Q: The target is Cytoplasmic protein, with this sequence: MFDAKIIKEAVNQTMPFGKYAGRKLLHLPEPYLVWFHQKGFPSGKLGEQLALMYEVKLNGLESMLAPLLDDQEKLINQYEK

The starting antibody Fv is: VH: QVQLQESGPGLVKPSETLSLTCTVSGFSLVFDFMHWVRQAPGKGLEWLGVILVDLQPRYNTPFTSRLTISVDTSKNQFSLKLSSVTAADTAVYYCARIFVLDNDHWGQGTLVTVSS VL: EIVLTQSPDFQSVTPKEKVTITCRASQSVGKRLHWYQQKPDQSPKLLIKHRSNLLSGIPSRFSGSGSGTDFTLTINSLEAEDAATYYCQQRNMDGDTFGQGTKLEIK

Modelled complex:
Amino acid sequence: MFDAKIIKEAVNQTMPFGKYAGRKLLHLPEPYLVWFHQKGFPSGKLGEQLALMYEVKLNGLESMLAPLLDDQEKLINQYEK
Amino acid sequence: QVQLQESGPGLVKPSETLSLTCTVSGFSLVFDFMHWVRQAPGKGLEWLGVILVDLQPRYNTPFTSRLTISVDTSKNQFSLKLSSVTAADTAVYYCARIFVLDNDHWGQGTLVTVSS
Amino acid sequence: EIVLTQSPDFQSVTPKEKVTITCRASQSVGKRLHWYQQKPDQSPKLLIKHRSNLLSGIPSRFSGSGSGTDFTLTINSLEAEDAATYYCQQRNMDGDTFGQGTKLEIK
């Protein structure tokens, strides 16, 4: 069951490791998400969020979720003070 | 249990607006991708468009000037309006929930005939 | 716009035979190719998503394969209940399209 909070959180999550660390999950490339699907997504919340983004990407729906993105640069600057 | 049911007039006159409603039960229309698809008698499936609640819909290109898809979350309904209809718009109209982590769910379809 | 062309349009088939339906895209669609089954007077039913991912509850005799522009739905040992029209579908950022359909009938 997905509600607005879960989807908005997943869209705004950043990749914590790997080639695309720091990139919003919504913007991970399709080949990278396909690779994760083949190898198995990580367990836990991140893995569920990546699985959601995999399905969003392969359904061609990424751009419809873009309005849910937060201001990433403002948050980063605040955190790094 | 998710169920979708299309409703609306079965007959529409040429040049008028075709108006349909899809009522969803077993699930709240909050963050589901909701689609309209039609099928002319004896023909194949034709995708019309998709909407996510409170966001801009995406329409199949030939329909962008005539098609409006909208959602009413308080009634758990989403709607289709197709303006300036002709006989070519005679079809069975399906609403569908195509959500990424679940099987798709389709309504039964409703036949709309465009005739004078 | 991406056009999907299925082959054949129609096939009369014998139970237990292997059936192959092809779908050719006018440009590459990656893994964004899906297969539907539609029986007479019924709504479409998703069989396979993302080229080869069989949905839960779909018999294992169904499989999908292909790459880029050329895709195949295979029914490995046809059963009478598989008589239906089959559609391929692509989904991309510009919208979805369906192939024209392939009707399978039992001899």

A: Every structure and binding effect described here is predicted by computation, not measured.

Q: Numbering each chain sequentially, with H: for heavy, L: for light and no prefix for the target, what does H:Phe33→Gly do?

A: In CDR-H1, H:Phe33 rests against Leu61 and Met64. The calculation strongly disfavors this variant relative to its parent, the best design so far. No reliable pose emerges, probably because glycine leaves that hydrophobic patch uncovered.

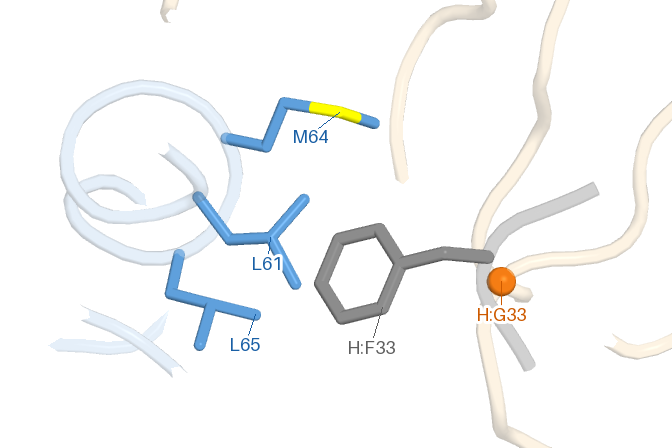
H:Phe33→Gly near Leu61, Met64 and Leu65, with the old side chain gray, the new residue orange and target residues blue. In every panel, a dashed line is a polar contact in that particular model; a bond that most other predictions lack is treated as absent in the text.

Q: What about H:Val30→Asp, H:Phe33→Asn and H:Phe99→Leu together?

A: H:Val30 has no lasting contact, H:Phe33 covers Leu61 and Met64, and H:Phe99 in CDR-H3 meets Phe2. The variant is strongly disfavored and cannot be placed with confidence. Polar asparagine plausibly suits the hydrophobic patch poorly, though the other substitutions may contribute.

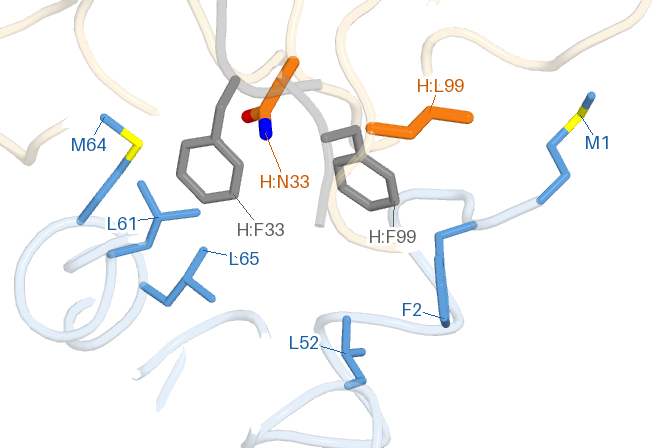
H:Phe33→Asn and H:Phe99→Leu, with Phe2, Leu52, Leu61 and Met64.

Q: And H:Arg58→Gln with L:Asn92→Pro and L:Met93→Leu?

A: H:Arg58 in CDR-H2 hydrogen-bonds to Ser63 and the Gly60 backbone and lies against Met64. In CDR-L3, L:Asn92 grazes Gly60, and L:Met93 grazes Gly60 and Ser63. This combination is disfavored. Glutamine keeps only the Met64 contact, and L:His50 loses its hydrogen bond to Glu55, although H:Thr73 now reaches Phe2. The lost hydrogen bonds are a likely cost, but proline could also constrain its loop.

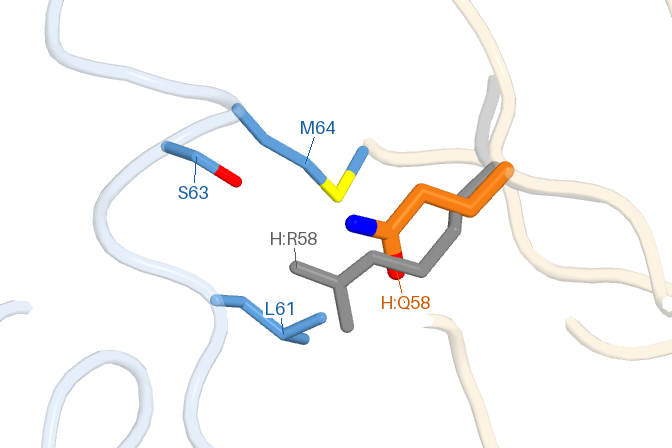
H:Arg58→Gln beside Leu61, Ser63 and Met64, with the parent superimposed on the new pose.

Q: How does L:Arg32→Trp fare?

A: This CDR-L1 arginine forms a salt bridge with Glu30, hydrogen-bonds to the Lys57 backbone and leans on Leu58. Tryptophan is strongly disfavored by the calculation. There is no dependable pose to inspect, but a bulky neutral ring cannot replace a salt bridge, which may explain the result.

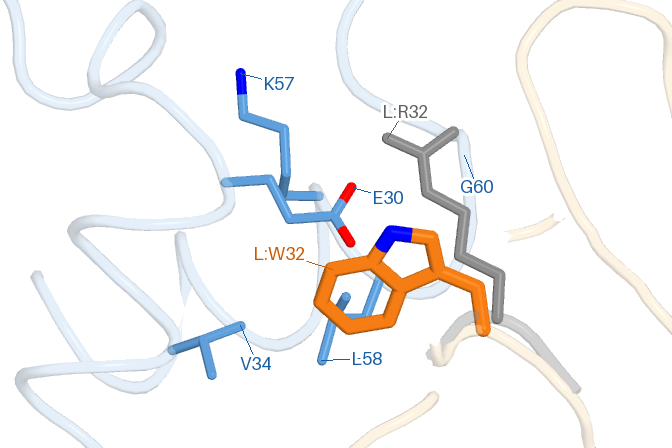
L:Arg32→Trp near Glu30, Lys57 and Leu58, with the variant superimposed on the parent's pose.

Q: What happens with L:Asp96→Trp?

A: L:Asp96 in CDR-L3 makes no consistent contact with the target. The calculation favors the substitution, and this variant becomes the parent. Tryptophan hydrogen-bonds to the Asn59 backbone and covers Leu61. H:Phe99 also gains Leu52, Val56 and Leu61, while L:Lys49 loses its salt bridge to Glu55. The indole seems suited to this spot because it offers both a hydrogen-bond donor and a broad nonpolar face.

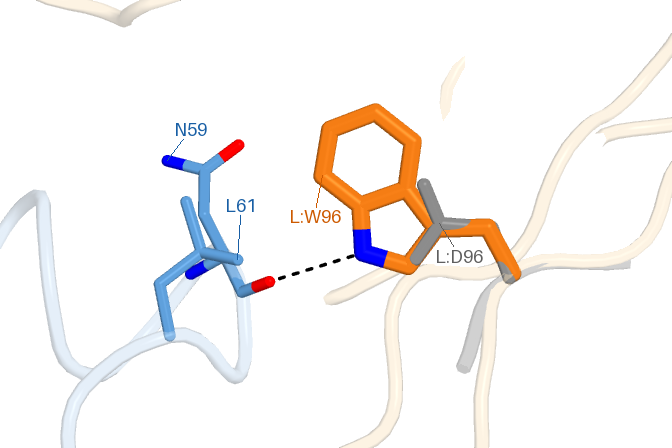
L:Asp96→Trp beside Asn59 and Leu61.

Q: What does L:Arg32→Trp do in this parent?

A: The arginine still engages Glu30, Lys57 and Leu58. Here too the substitution is disfavored. Tryptophan only brushes Tyr54, and the pose shifts, with H:Phe33 leaving Met64 and reaching Leu52 and Glu55. This suggests that the arginine's polar contacts help orient the antibody.

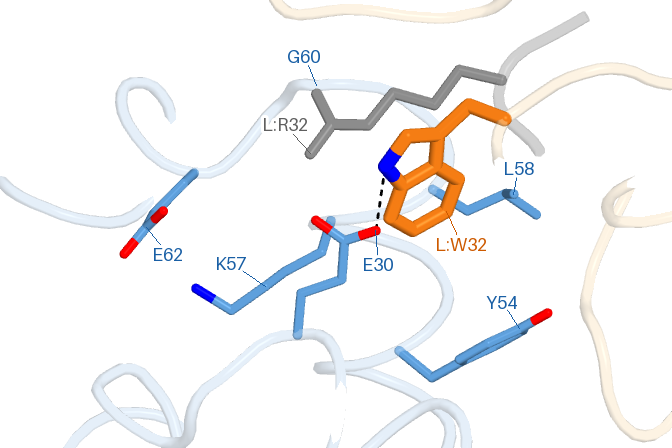
L:Arg32→Trp, with Glu30, Tyr54, Lys57 and Leu58.

Q: How about H:Phe31→Leu with H:Leu101→Phe?

A: H:Phe31 in CDR-H1 touches Phe2 and Ala4, and H:Leu101 in CDR-H3 touches Phe2. The calculation has no real preference, so the parent stays. H:Leu31 meets Asp3, Ala4 and Ile7, H:Phe101 adds Ala51, Leu52 and Glu55, and the L:Lys49 salt bridge returns. The contacts do not explain why these gains bring no benefit.

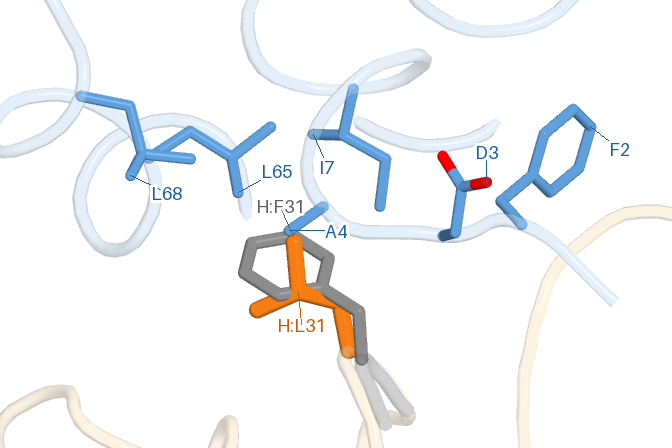
H:Phe31→Leu among Phe2, Asp3, Ala4 and Ile7.

Q: What of H:Phe33→Ile, H:Val100→Leu and L:Arg32→Met?

A: H:Phe33 covers Leu61 and Met64, H:Val100 in CDR-H3 adjoins Glu55, and L:Arg32 holds Glu30, Lys57 and Leu58. Together these substitutions are strongly disfavored. Isoleucine retains only Leu61 and methionine only Leu58, while H:Leu100 adds Asn59. Losing both the aromatic ring and the positive charge probably outweighs that addition, though their effects cannot be separated.

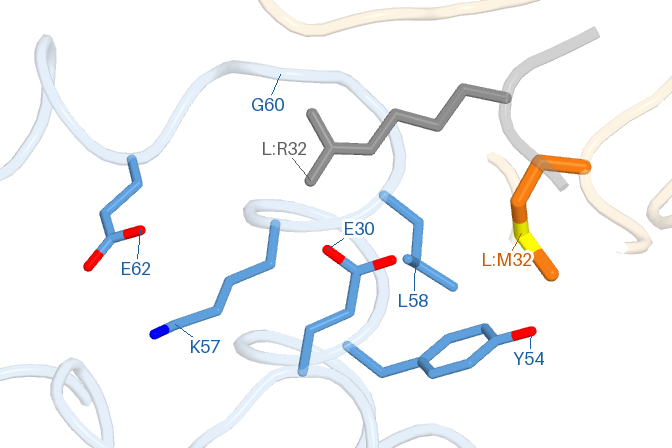
L:Arg32→Met near Glu30, Lys57 and Leu58.

Q: And L:Lys49→Glu?

A: In this parent, the framework lysine only skims Glu55. Reversing its charge is neither favored nor disfavored, and the parent is kept. Glutamate makes no persistent contact, so the position appears peripheral.

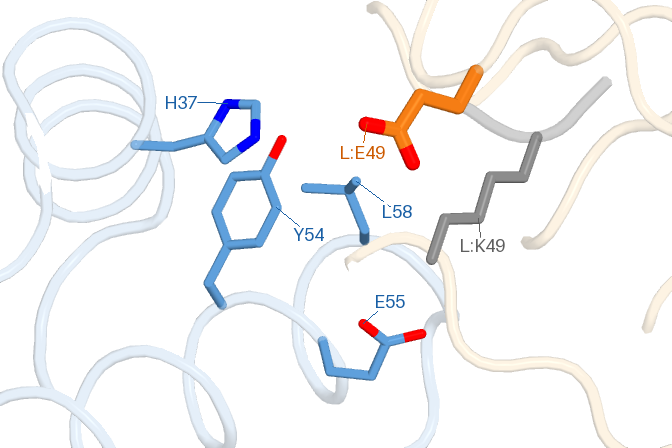
L:Lys49→Glu, with His37, Tyr54, Glu55 and Leu58.

Q: What comes of H:Phe31→Lys, H:Phe99→His and H:Leu101→Arg?

A: All three old residues touch Phe2. H:Phe31 also meets Ala4, and H:Phe99 meets Leu52, Val56 and Leu61. The set is favored by the calculation and is carried forward.

H:Lys31 forms a salt bridge with Glu48, and H:His99 sits against Glu55. H:Arg101 stretches along His37, Phe41 and Tyr54, with a backbone hydrogen bond to Glu55. Arginine's flat, charged end often pairs well with aromatic rings, which may help here, but no single substitution can take the credit.

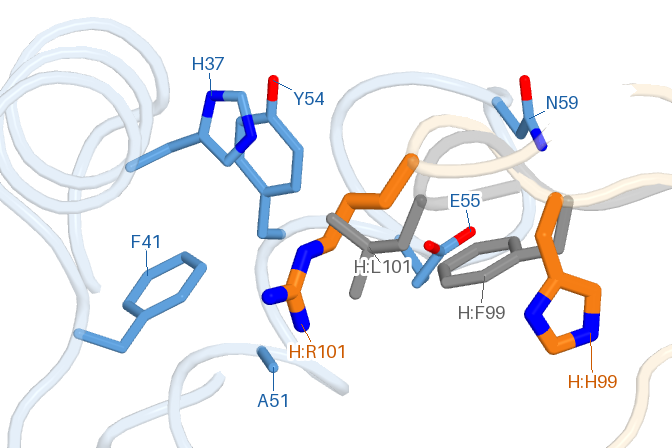
H:Phe99→His and H:Leu101→Arg near His37, Phe41, Tyr54 and Glu55, with the parent superimposed on the new pose.

Q: How do H:Lys31→Phe and L:Arg32→Lys fare?

A: H:Lys31 pairs with Glu48, while L:Arg32 bonds to Glu30 and the Lys57 backbone. The calculation favors this variant, making it the new parent. The restored H:Phe31 trades the salt bridge for contact with Leu52. L:Lys32 preserves both polar interactions and adds Leu58, and elsewhere H:Phe33 gains Glu55, H:Val53 gains Phe2 and H:Arg101 gains Ala51. Lysine apparently supplies the charge that tryptophan and methionine lack, although either substitution could account for the improvement.

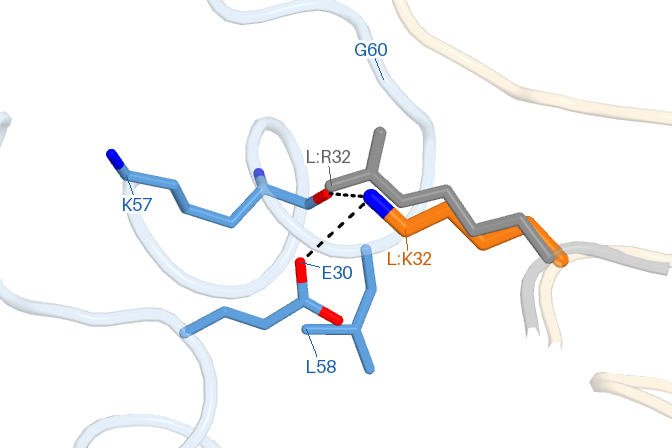
L:Arg32→Lys beside Glu30, Lys57 and Leu58.

Q: What about H:Val100→Thr, H:Arg101→Tyr and L:Trp96→Tyr?

A: H:Val100 nestles among Tyr54, Glu55, Leu58 and Asn59. H:Arg101 contacts His37, Phe41, Ala51 and Tyr54, and L:Trp96 engages Asn59 and Leu61. This variant is strongly disfavored. L:Tyr96 keeps tryptophan's contacts, but threonine loses packing against Tyr54 and Glu55, and H:Tyr101 misses Phe41, Ala51 and the backbone hydrogen bond to Glu55. That points to a poorer CDR-H3 fit without proving it.

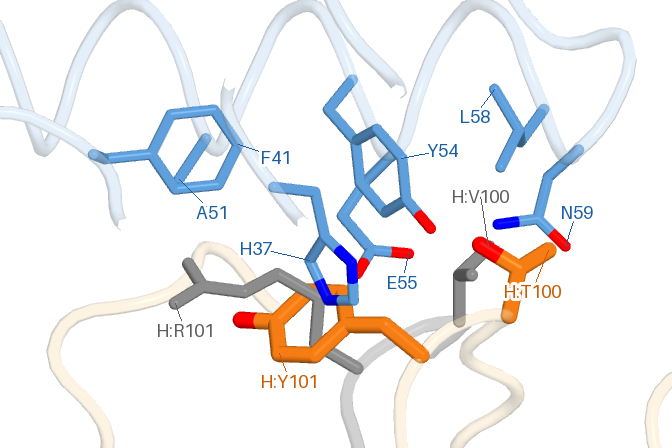
H:Arg101→Tyr and H:Val100→Thr, with His37, Phe41, Tyr54, Glu55 and Leu58.

Q: And H:Val30→Lys with L:Asp94→Thr?

A: H:Val30 in CDR-H1 just reaches Glu48, and L:Asp94 in CDR-L3 has no regular partner on the target. The calculation rates the variant about level with the parent, which stays. Lysine contacts Phe2 and forms a salt bridge with Glu48, threonine remains unengaged, and L:His50 loses its hydrogen bond to the Leu58 backbone. Gain and loss may cancel, or a salt bridge at the rim may be worth little.

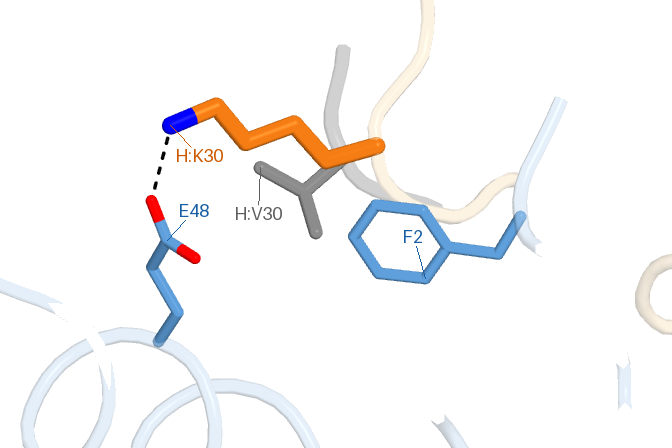
H:Val30→Lys near Phe2 and Glu48.

Q: What do H:Val100→Arg and H:Arg101→His do?

A: The valine sits against Tyr54, Glu55, Leu58 and Asn59, the arginine spans the aromatic patch and Ala51, and both make backbone hydrogen bonds to Glu55. The calculation strongly disfavors replacing them this way. H:Arg100 touches only Glu55, H:His101 finds no stable contact, and both hydrogen bonds disappear. Arginine may be too large for the valine's niche, and histidine too short to reach the rings.

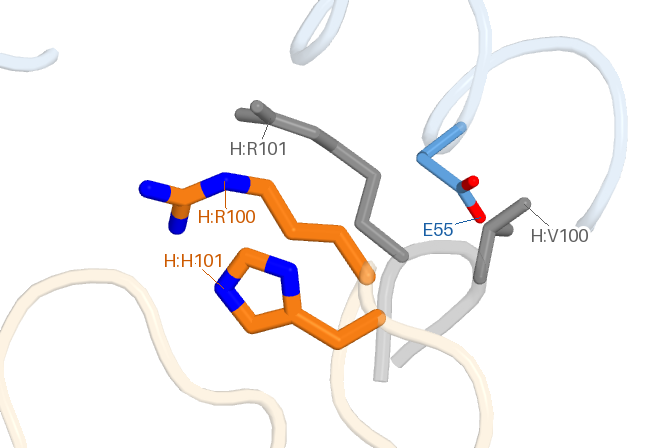
H:Val100→Arg and H:Arg101→His beside Glu55, with the parent superimposed on the new pose.

Q: What is the effect of H:Val30→Ile?

A: The valine makes only glancing contact with Glu48. Neither residue is clearly favored, so valine remains. Isoleucine rests more fully against Glu48, but as with lysine, added contact here seems to matter little.

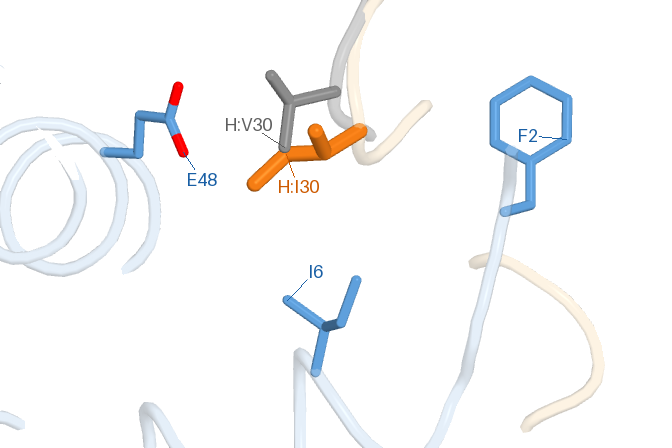
H:Val30→Ile, with Phe2, Ile6 and Glu48.

Q: How about H:Phe33→Val with L:Asp94→Lys?

A: H:Phe33 now contacts Leu52, Glu55, Val56, Leu61 and Met64, while L:Asp94 still lacks a target partner. The pair is strongly disfavored by the calculation. Valine merely grazes Leu61, and lysine makes no lasting contact. The missing ring is the likelier cause, in line with the other replacements of H:Phe33.

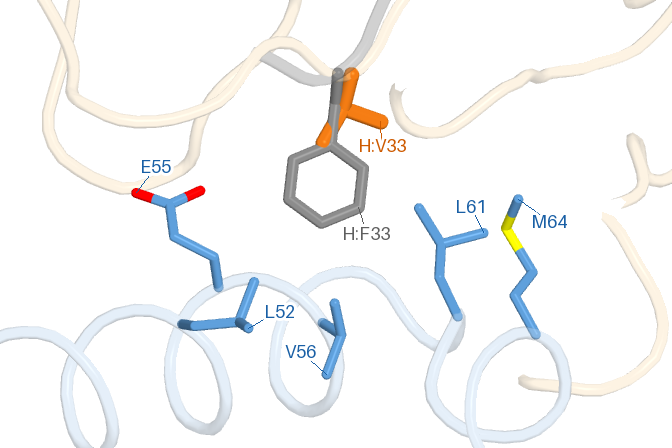
H:Phe33→Val among Leu52, Glu55, Val56, Leu61 and Met64.

Q: Which design is best overall?

A: It is the current parent, which carries H:Phe99→His, H:Leu101→Arg, L:Arg32→Lys and L:Asp96→Trp. The calculation strongly favors it over the start and predicts its interface with confidence.

Its sequence is: VH: QVQLQESGPGLVKPSETLSLTCTVSGFSLVFDFMHWVRQAPGKGLEWLGVILVDLQPRYNTPFTSRLTISVDTSKNQFSLKLSSVTAADTAVYYCARIHVRDNDHWGQGTLVTVSS VL: EIVLTQSPDFQSVTPKEKVTITCRASQSVGKKLHWYQQKPDQSPKLLIKHRSNLLSGIPSRFSGSGSGTDFTLTINSLEAEDAATYYCQQRNMDGWTFGQGTKLEIK

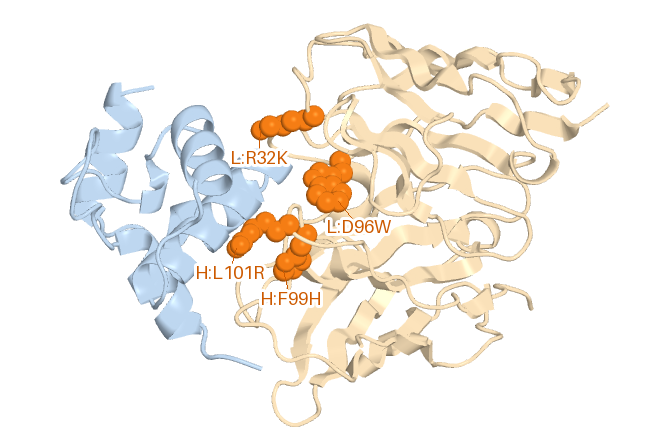
The whole final complex, with the target pale blue, the binder pale orange and side chains that differ from the start as orange spheres.

Q: What does this target want from a binder?

A: The predictions favor a large hydrophobic ring at H:33, against Leu52, Val56, Leu61 and Met64, and tryptophan over aspartate at L:96, beside Asn59 and Leu61. At L:32 they prefer a flexible, positive side chain that reaches Glu30 and the Lys57 backbone.

Judging only from combined substitutions, they also favor compact, nonpolar H:Val100 against the helix, long H:Arg101 across His37, Phe41 and Tyr54, and H:Arg58 donating a hydrogen bond to Ser63.

The changes they argue against are shrinking H:Phe33, removing the charge at L:32 and disrupting the H:Val100 and H:Arg101 pair. H:30 and L:49 tolerate the substitutions tried, but offer no predicted gain in binding.